How can a small helical protein cover greasy side chains while also satisfying the charges and backbone groups around them? That is the problem posed by this site on a DUF6980 domain-containing protein from Pontibacter, where aliphatic residues on strands adjoin a tryptophan-bearing loop and helices with both polar and nonpolar side chains.

The target sequence is: MELEQFKELHARFFGKELPEEVTASEEYEAYIDAIHENEECYNWATAEKLKASGFDYEGYCCMMMADKVHESLDEDGEVKYDDPDVIINKWDEGLYGIPVYNGSATMVVINYCPWCGSKLIK

The starting binder, 64 residues long, is: GSEESKAEQIAAIVKRILKEFKSPKGIKYAFQFAEDLAKSYGISEESYEKIVAELEEFLKELKQ

Predicted starting complex, target first:
């Protein structure tokens, strides 16, 4: 799917209450698949979401990392410690970890982005 | 942990990564991450092969 087509579909579908005939359509299914499988479409849609939230996403290695770091923060900008939906935490510049929920608050420090492969500082 | 506990941990982490983005590029990096983590934990090659098989089965389920 080309990005221009995706943007038109996004304007029609995103954030709307849609009837079953629309959500069962091939066109809607292609829109959802593009979000999950087309990097250009995902990046654009995610940038729009983060702009609307006022989150400064440009300092991150990719839009997926920016989005997941954004999801790890509460409304005060503090890290959510025991939220099972959080998959990445960021501290200070360049320190990233993946929380492991096995009875204690354990972090697996990472040196490379698991989505884009960029080396995380340093 | 036991080697089995570490292997379960690796599989759980990588499954969370794969749920978010399933493009061919992202899948490649997620599996590369799994290999690096297995080496860091000292997981045997046999156990790593089981992790890979589990992750491949998981990807099939995600595409349904």
């Amino acid at each position: 799917m080309e990005l221009e087509q995706f943007k038109e579909l996004h304007a029609r579908f995103f954030g709307k209450e849609l009837p079953e005939e629309v959500t069962a359509s091939e066109e809607y299914e292609a829109y959802i698949d593009a979000i999950h499988e087309n990097e250009e479409c995902y990046n654009w849609a995610t940038a729009e979401k983060l702009k609307a939230s006022g989150f400064d996403y440009e300092g991150y290695c990719c839009m997926m990392m920016a989005d997941k770091v954004h999801e790890s923060l509460d409304e005060d900008g503090e890290v959510k410690y025991d939220d099972p939906d959080v998959i990445i935490n960021k501290w200070d510049e360049g320190l990233y970890g993946i929380p492991v929920y096995n009875g204690s608050a354990t972090m697996v420090v990472i040196n490379y982005c698991p989505w884009c492969g960029s080396k995380l500082i340093k | 942990g036991s080697e089995e506990s570490k292997a379960e941990q690796i599989a759980a982490i990588v499954k969370r990564i794969l749920k978010e983005f399933k493009s061919p590029k992202g899948i490649k990096y997620a599996f590369q991450f799994a290999e690096d983590l297995a080496k860091s934990y000292g997981i045997s090659e046999e156990s790593y092969e089981k992790i890979v098989a589990e992750l491949e089965e998981f990807l099939k389920e995600l595409k349904q």

All structures and binding outcomes described here are computed rather than measured.

In the starting model, the binder's first helix sets Q9, I13 and R16 against target V100, I98 and I87, respectively. Its connecting loop meets the region around target H36, and both of its helices touch target P114 and W115. Each mutant is made from the best design so far, called the parent sequence, and compared with it.

The first mutant carries R16→F in the first helix, and its predicted binding is weaker than that of the parent sequence. Arginine lies against target I87, and a phenyl ring might seem a natural partner for isoleucine. The mutant cannot be placed reliably on the target, however, so contacts cannot explain the loss. R16 stays.

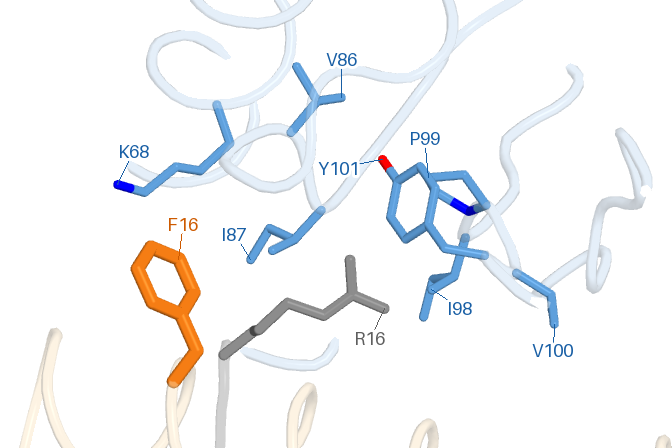
R16→F is shown with target I87, I98 and V100, with the old side chain in gray, the new one in orange and target residues in blue. Each close-up shows one of several predicted models, with close polar atoms joined by dashes; some don't hold up in repeat predictions, and the text doesn't count them.

If G26→Q/Y29→N/A30→V is applied to the second helix, predicted binding goes up. Glutamine rests on target W115, which glycine only grazed. Asparagine trades tyrosine's broader packing for hydrogen bonds to the backbone of target W115 and C116, while position 30 still just brushes target P114. A closer fit to this loop probably helps, though the effects cannot be separated. All three substitutions are carried forward.

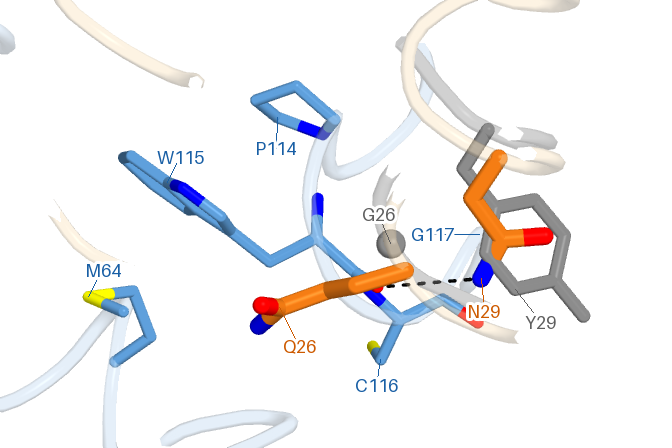
Y29→N and G26→Q are shown with target P114, W115, C116 and G117.

The binder is next altered by K22→R/Q26→Y/N29→M, and its modelled grip stays about as it was. In the loop, R22 packs against target H36 and forms a backbone hydrogen bond with it, while Y26 reaches target E39 and M64. M29 touches the target's tryptophan loop but gives up asparagine's hydrogen bonds. Gains and losses may cancel, and the parent sequence is kept.

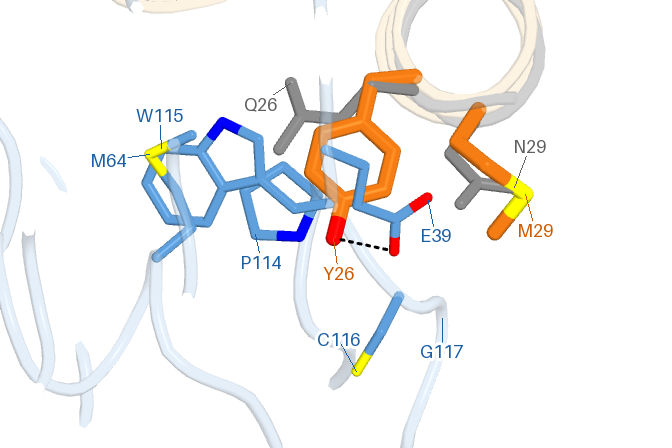
N29→M and Q26→Y appear with target E39, M64, W115 and C116.

Built from the parent sequence, the I17→M/K19→A/K22→R mutant is predicted to be the stronger binder. In the first helix, M17 keeps isoleucine's packing against target P114 and W115 and shows a backbone hydrogen bond to W115, while position 19 makes no lasting contact. R22 again engages target H36, which lysine only skimmed. Positions 17 and 22 are thus the likelier contributors, and the whole set is adopted.

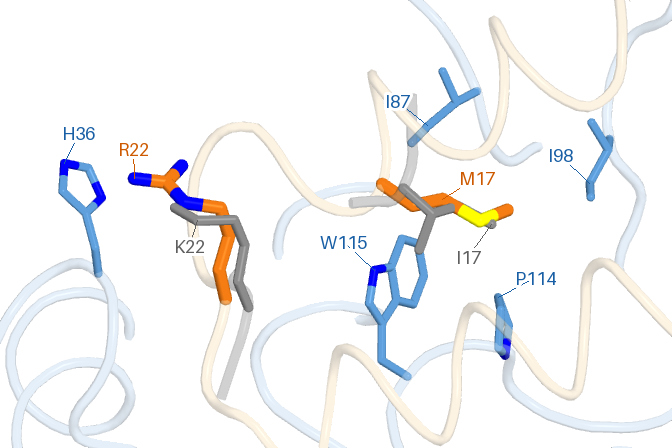
I17→M and K22→R appear with target H36, P114 and W115.

The predicted outcome for Q9→N/F21→Y/R22→E, relative to the parent sequence, is a large loss. In the parent, Q9 hydrogen-bonds to the backbone of target Y101, F21 nestles against target H36 through E39 and Y42, and R22 holds target H36. The mutant has no dependable pose. An added hydroxyl and a charge reversal near target E37 and E39 could be unwelcome, but that is conjecture. None is kept.

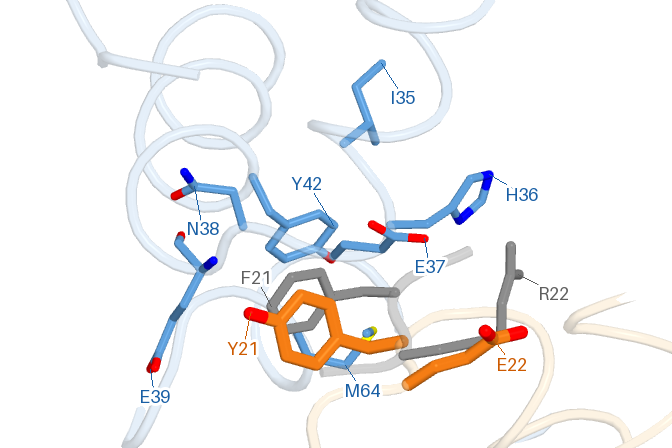
F21→Y and R22→E are drawn with target H36, E37, E39 and Y42.

For R22→Y/N29→T/V30→F, computed binding is far weaker than that of the parent sequence. Y22 scarcely reaches target H36. T29 and F30 both lean on target P114 and W115, but the hydrogen bonds that N29 and the V30 backbone make to that loop in the parent are gone. Extra bulk seems a poor exchange for these interactions, and the mutant is dropped.

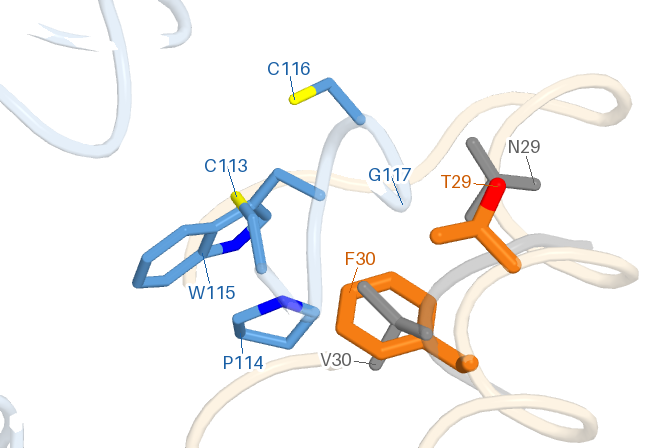
N29→T and V30→F are drawn with target P114, W115 and C116.

When Q9→F alone is applied to the first helix, predicted binding rises. Glutamine's hydrogen bond to the backbone of target Y101 gives way to a ring lying across target I98, V100 and V108. Because the substitution is isolated, it earns the credit, probably by burying an aliphatic patch that a polar amide suits less well. F9 joins the parent sequence.

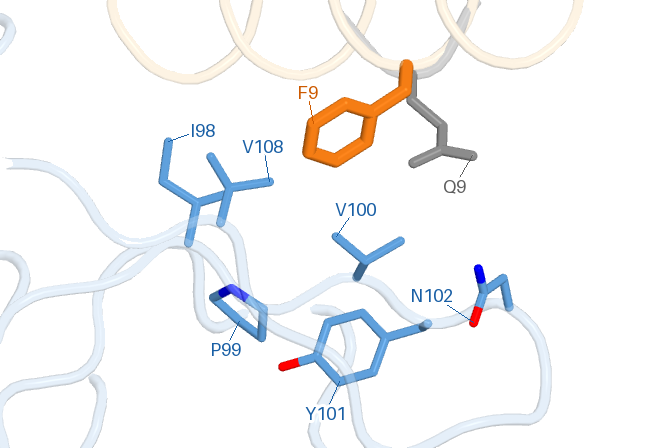
Q9→F is shown with target I98, V100, Y101 and V108.

The binder is then altered by E20→A/P24→L/S40→Q, which greatly loosens its predicted grip. E20, at the end of the first helix, forms a salt bridge with target K68 but also sits near the like charges of target D67 and E71. Alanine removes both attraction and repulsion and touches target M64. Positions 24 and 40, in the second helix, make no lasting target contact before or after, so they might act through the binder's own shape. The cause is unresolved, and the parent stands.

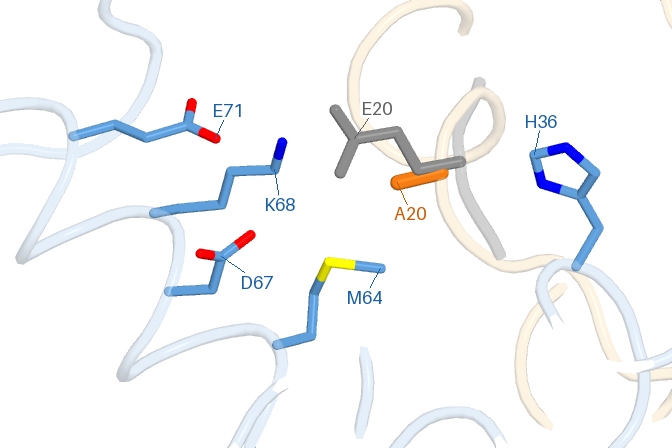
E20→A is shown with target M64, D67, K68 and E71.

Made from the same parent, I13→L/M17→Y/Q26→V is predicted to be neither clearly stronger nor weaker. L13 keeps target I98 but lets go of I87, which Y17 picks up through packing and a hydrogen bond to its backbone. V26 still meets target W115. Contacts appear to be mostly redistributed, and the substitutions are not retained.

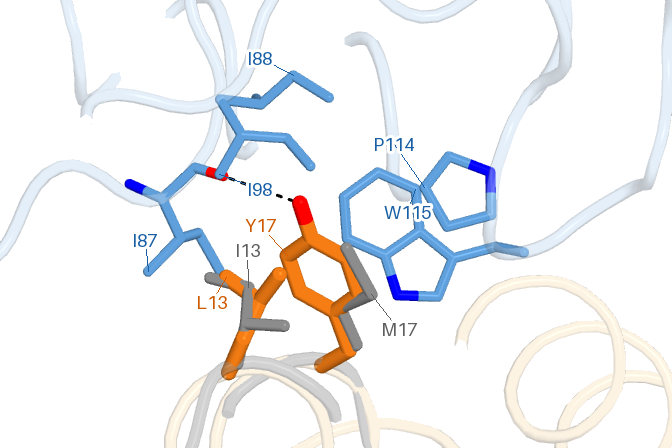
M17→Y and I13→L appear with target I87, I98, P114 and W115.

For F9→Y/R16→Q/N29→F, the computed result against the parent sequence is a heavy loss. Y9 no longer reaches target V108. Q16 stays on target I87 but lacks arginine's hydrogen bonds to the backbone of target P84 and D85. F29 spreads over target W115 through G117 without asparagine's hydrogen bond. Any of these could contribute, and all are discarded.

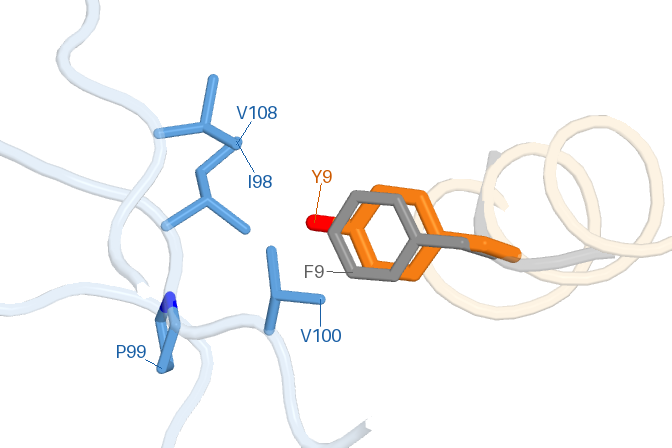
F9→Y appears with target I98, P99, V100 and V108.

The next mutant is I13→V/R16→M/S23→K, whose predicted binding is much weaker than the parent's. The shorter V13 loses target I87. M16 touches that residue, but its side chain cannot donate hydrogen bonds to target P84 and D85. In the loop, K23 gains a bond to the backbone of target E37, apparently too little to compensate. The parent sequence is unchanged.

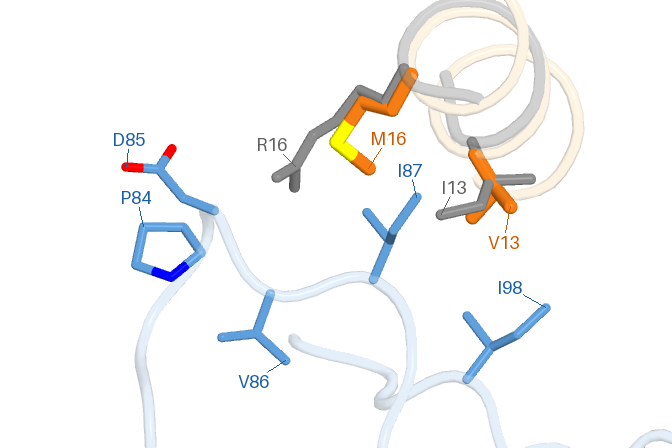
R16→M and I13→V are drawn with target P84, D85, I87 and I98.

If M17→W/F21→Y/N29→I is introduced, expected binding falls sharply. In the parent, M17 and N29 both contact target W115, and F21 lies by target H36. Larger rings might crowd these places, but no trustworthy pose emerges to test that idea. The mutant is set aside.

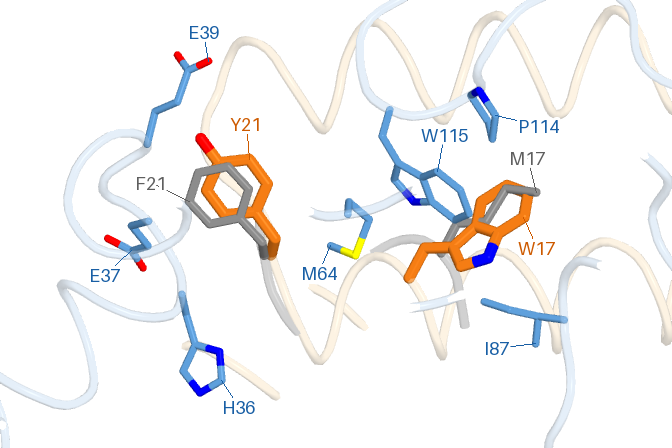
F21→Y and M17→W are drawn with target H36, E39, P114 and W115.

Altering the binder by F9→V/F21→Y/R22→G loosens its modelled hold greatly. V9 retains only V100 of the target's aliphatic patch. Y21 and G22 merely skim target H36 and M64, and R16 loses its bonds to target P84 and D85. Thinner contact along both helix and loop plausibly explains the result, so the parent is retained.

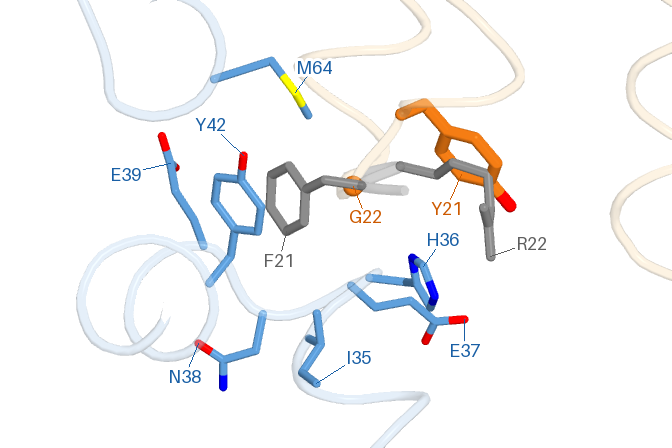
F21→Y and R22→G are shown with target H36, Y42 and M64.

The R16→K/M17→R/F21→A mutant, built from that parent, is by far the weaker binder in the prediction. K16 keeps the positive charge but not the hydrogen bonds to target P84 and D85. R17 adds contacts with target I87 and I98, while A21 surrenders the ring's packing around target H36. The whole binder also shifts, making blame hard to assign. Nothing is carried forward.

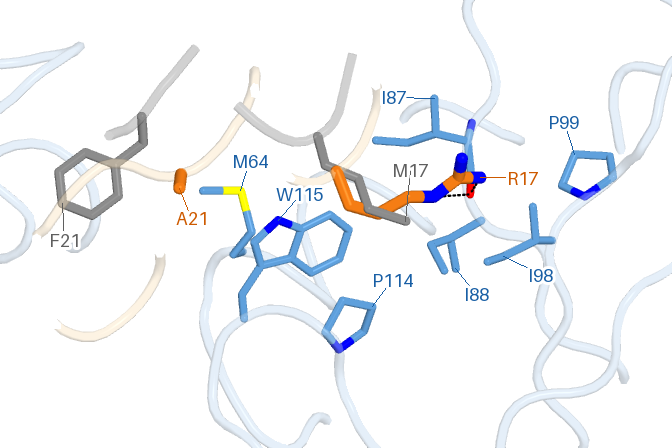
M17→R and F21→A are shown with target M64, I87, I98 and W115.

The predicted outcome for I13→N/E20→A/F21→A, compared with the parent sequence, is a gain. N13 keeps target I98 but loses I87, which M17 now covers. A20 settles on target M64 and W115, with no charge to oppose target D67 and E71. A21 makes little contact, but R22 now lies against target Y42 and M64, giving up its backbone-to-backbone bond with target H36.

Each alanine has appeared in a much poorer mutant with different companions. Trimming both neighbors together may let the loop reseat, although N13 could also matter. All three substitutions enter the parent sequence.

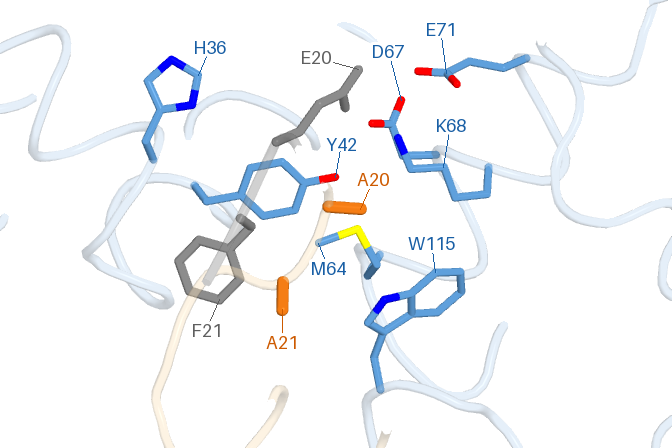
F21→A and E20→A appear with target H36, Y42, M64, D67, E71 and W115.

With F9→M/S23→V/Y41→D, computed binding is weaker than that of the new parent. M9 keeps target V100 but loses I98 and V108. V23 cannot make serine's hydrogen bond to target E39, and D41, in the second helix, hardly meets target V108, where tyrosine rested. Each substitution removes a plausibly useful contact, and none is kept.

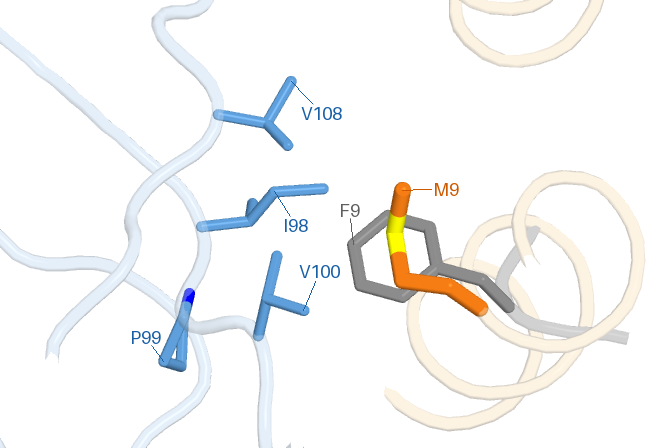
F9→M appears with target I98, P99, V100 and V108.

The best design overall is therefore the I13→N/E20→A/F21→A mutant, which also inherits G26→Q/Y29→N/A30→V, I17→M/K19→A/K22→R and Q9→F. It is predicted to bind far better than the starting design, and its interface is modelled with confidence.

Its sequence is: GSEESKAEFIAANVKRMLAAARSPKQIKNVFQFAEDLAKSYGISEESYEKIVAELEEFLKELKQ

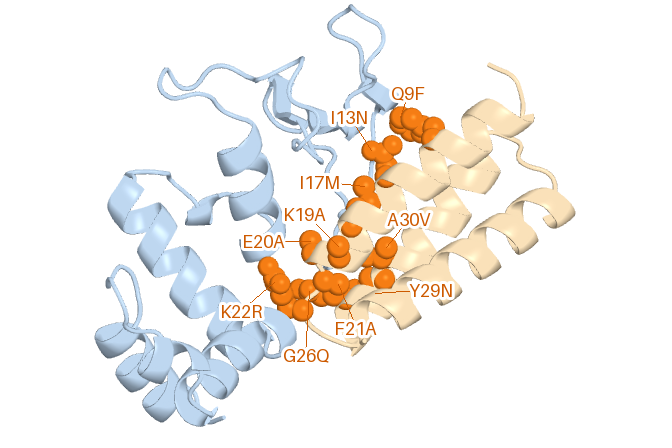
The whole final complex is shown with the target in pale blue, the binder in pale orange and the side chains that differ from the start as orange spheres.

The predictions favor a binder that covers the target's strands with large hydrophobic rings. Phenylalanine at binder position 9, over target I98, V100 and V108, has the clearest support, and binder F33 and Y41 extend that cover. At position 16 they favor arginine, which both rests on target I87 and hydrogen-bonds to the nearby backbone. Every mutant replacing it fares worse.

Around target P114 and W115, the favored combination is a flexible, nonpolar M17, the amides Q26 and N29, and a compact V30, although some alternatives at 17, 26 and 29 break even. Toward the target's helices, the predictions favor small side chains at binder positions 20 and 21 together, in a design that also carries N13, with R22 reaching target H36, Y42 and M64 and S23 bonding to target E39.

They discourage replacing binder F9, R16 or R22, or placing tyrosine at 21 or threonine, isoleucine or phenylalanine at 29. Most of these warnings come from grouped substitutions, so they apply most firmly to the combinations tried.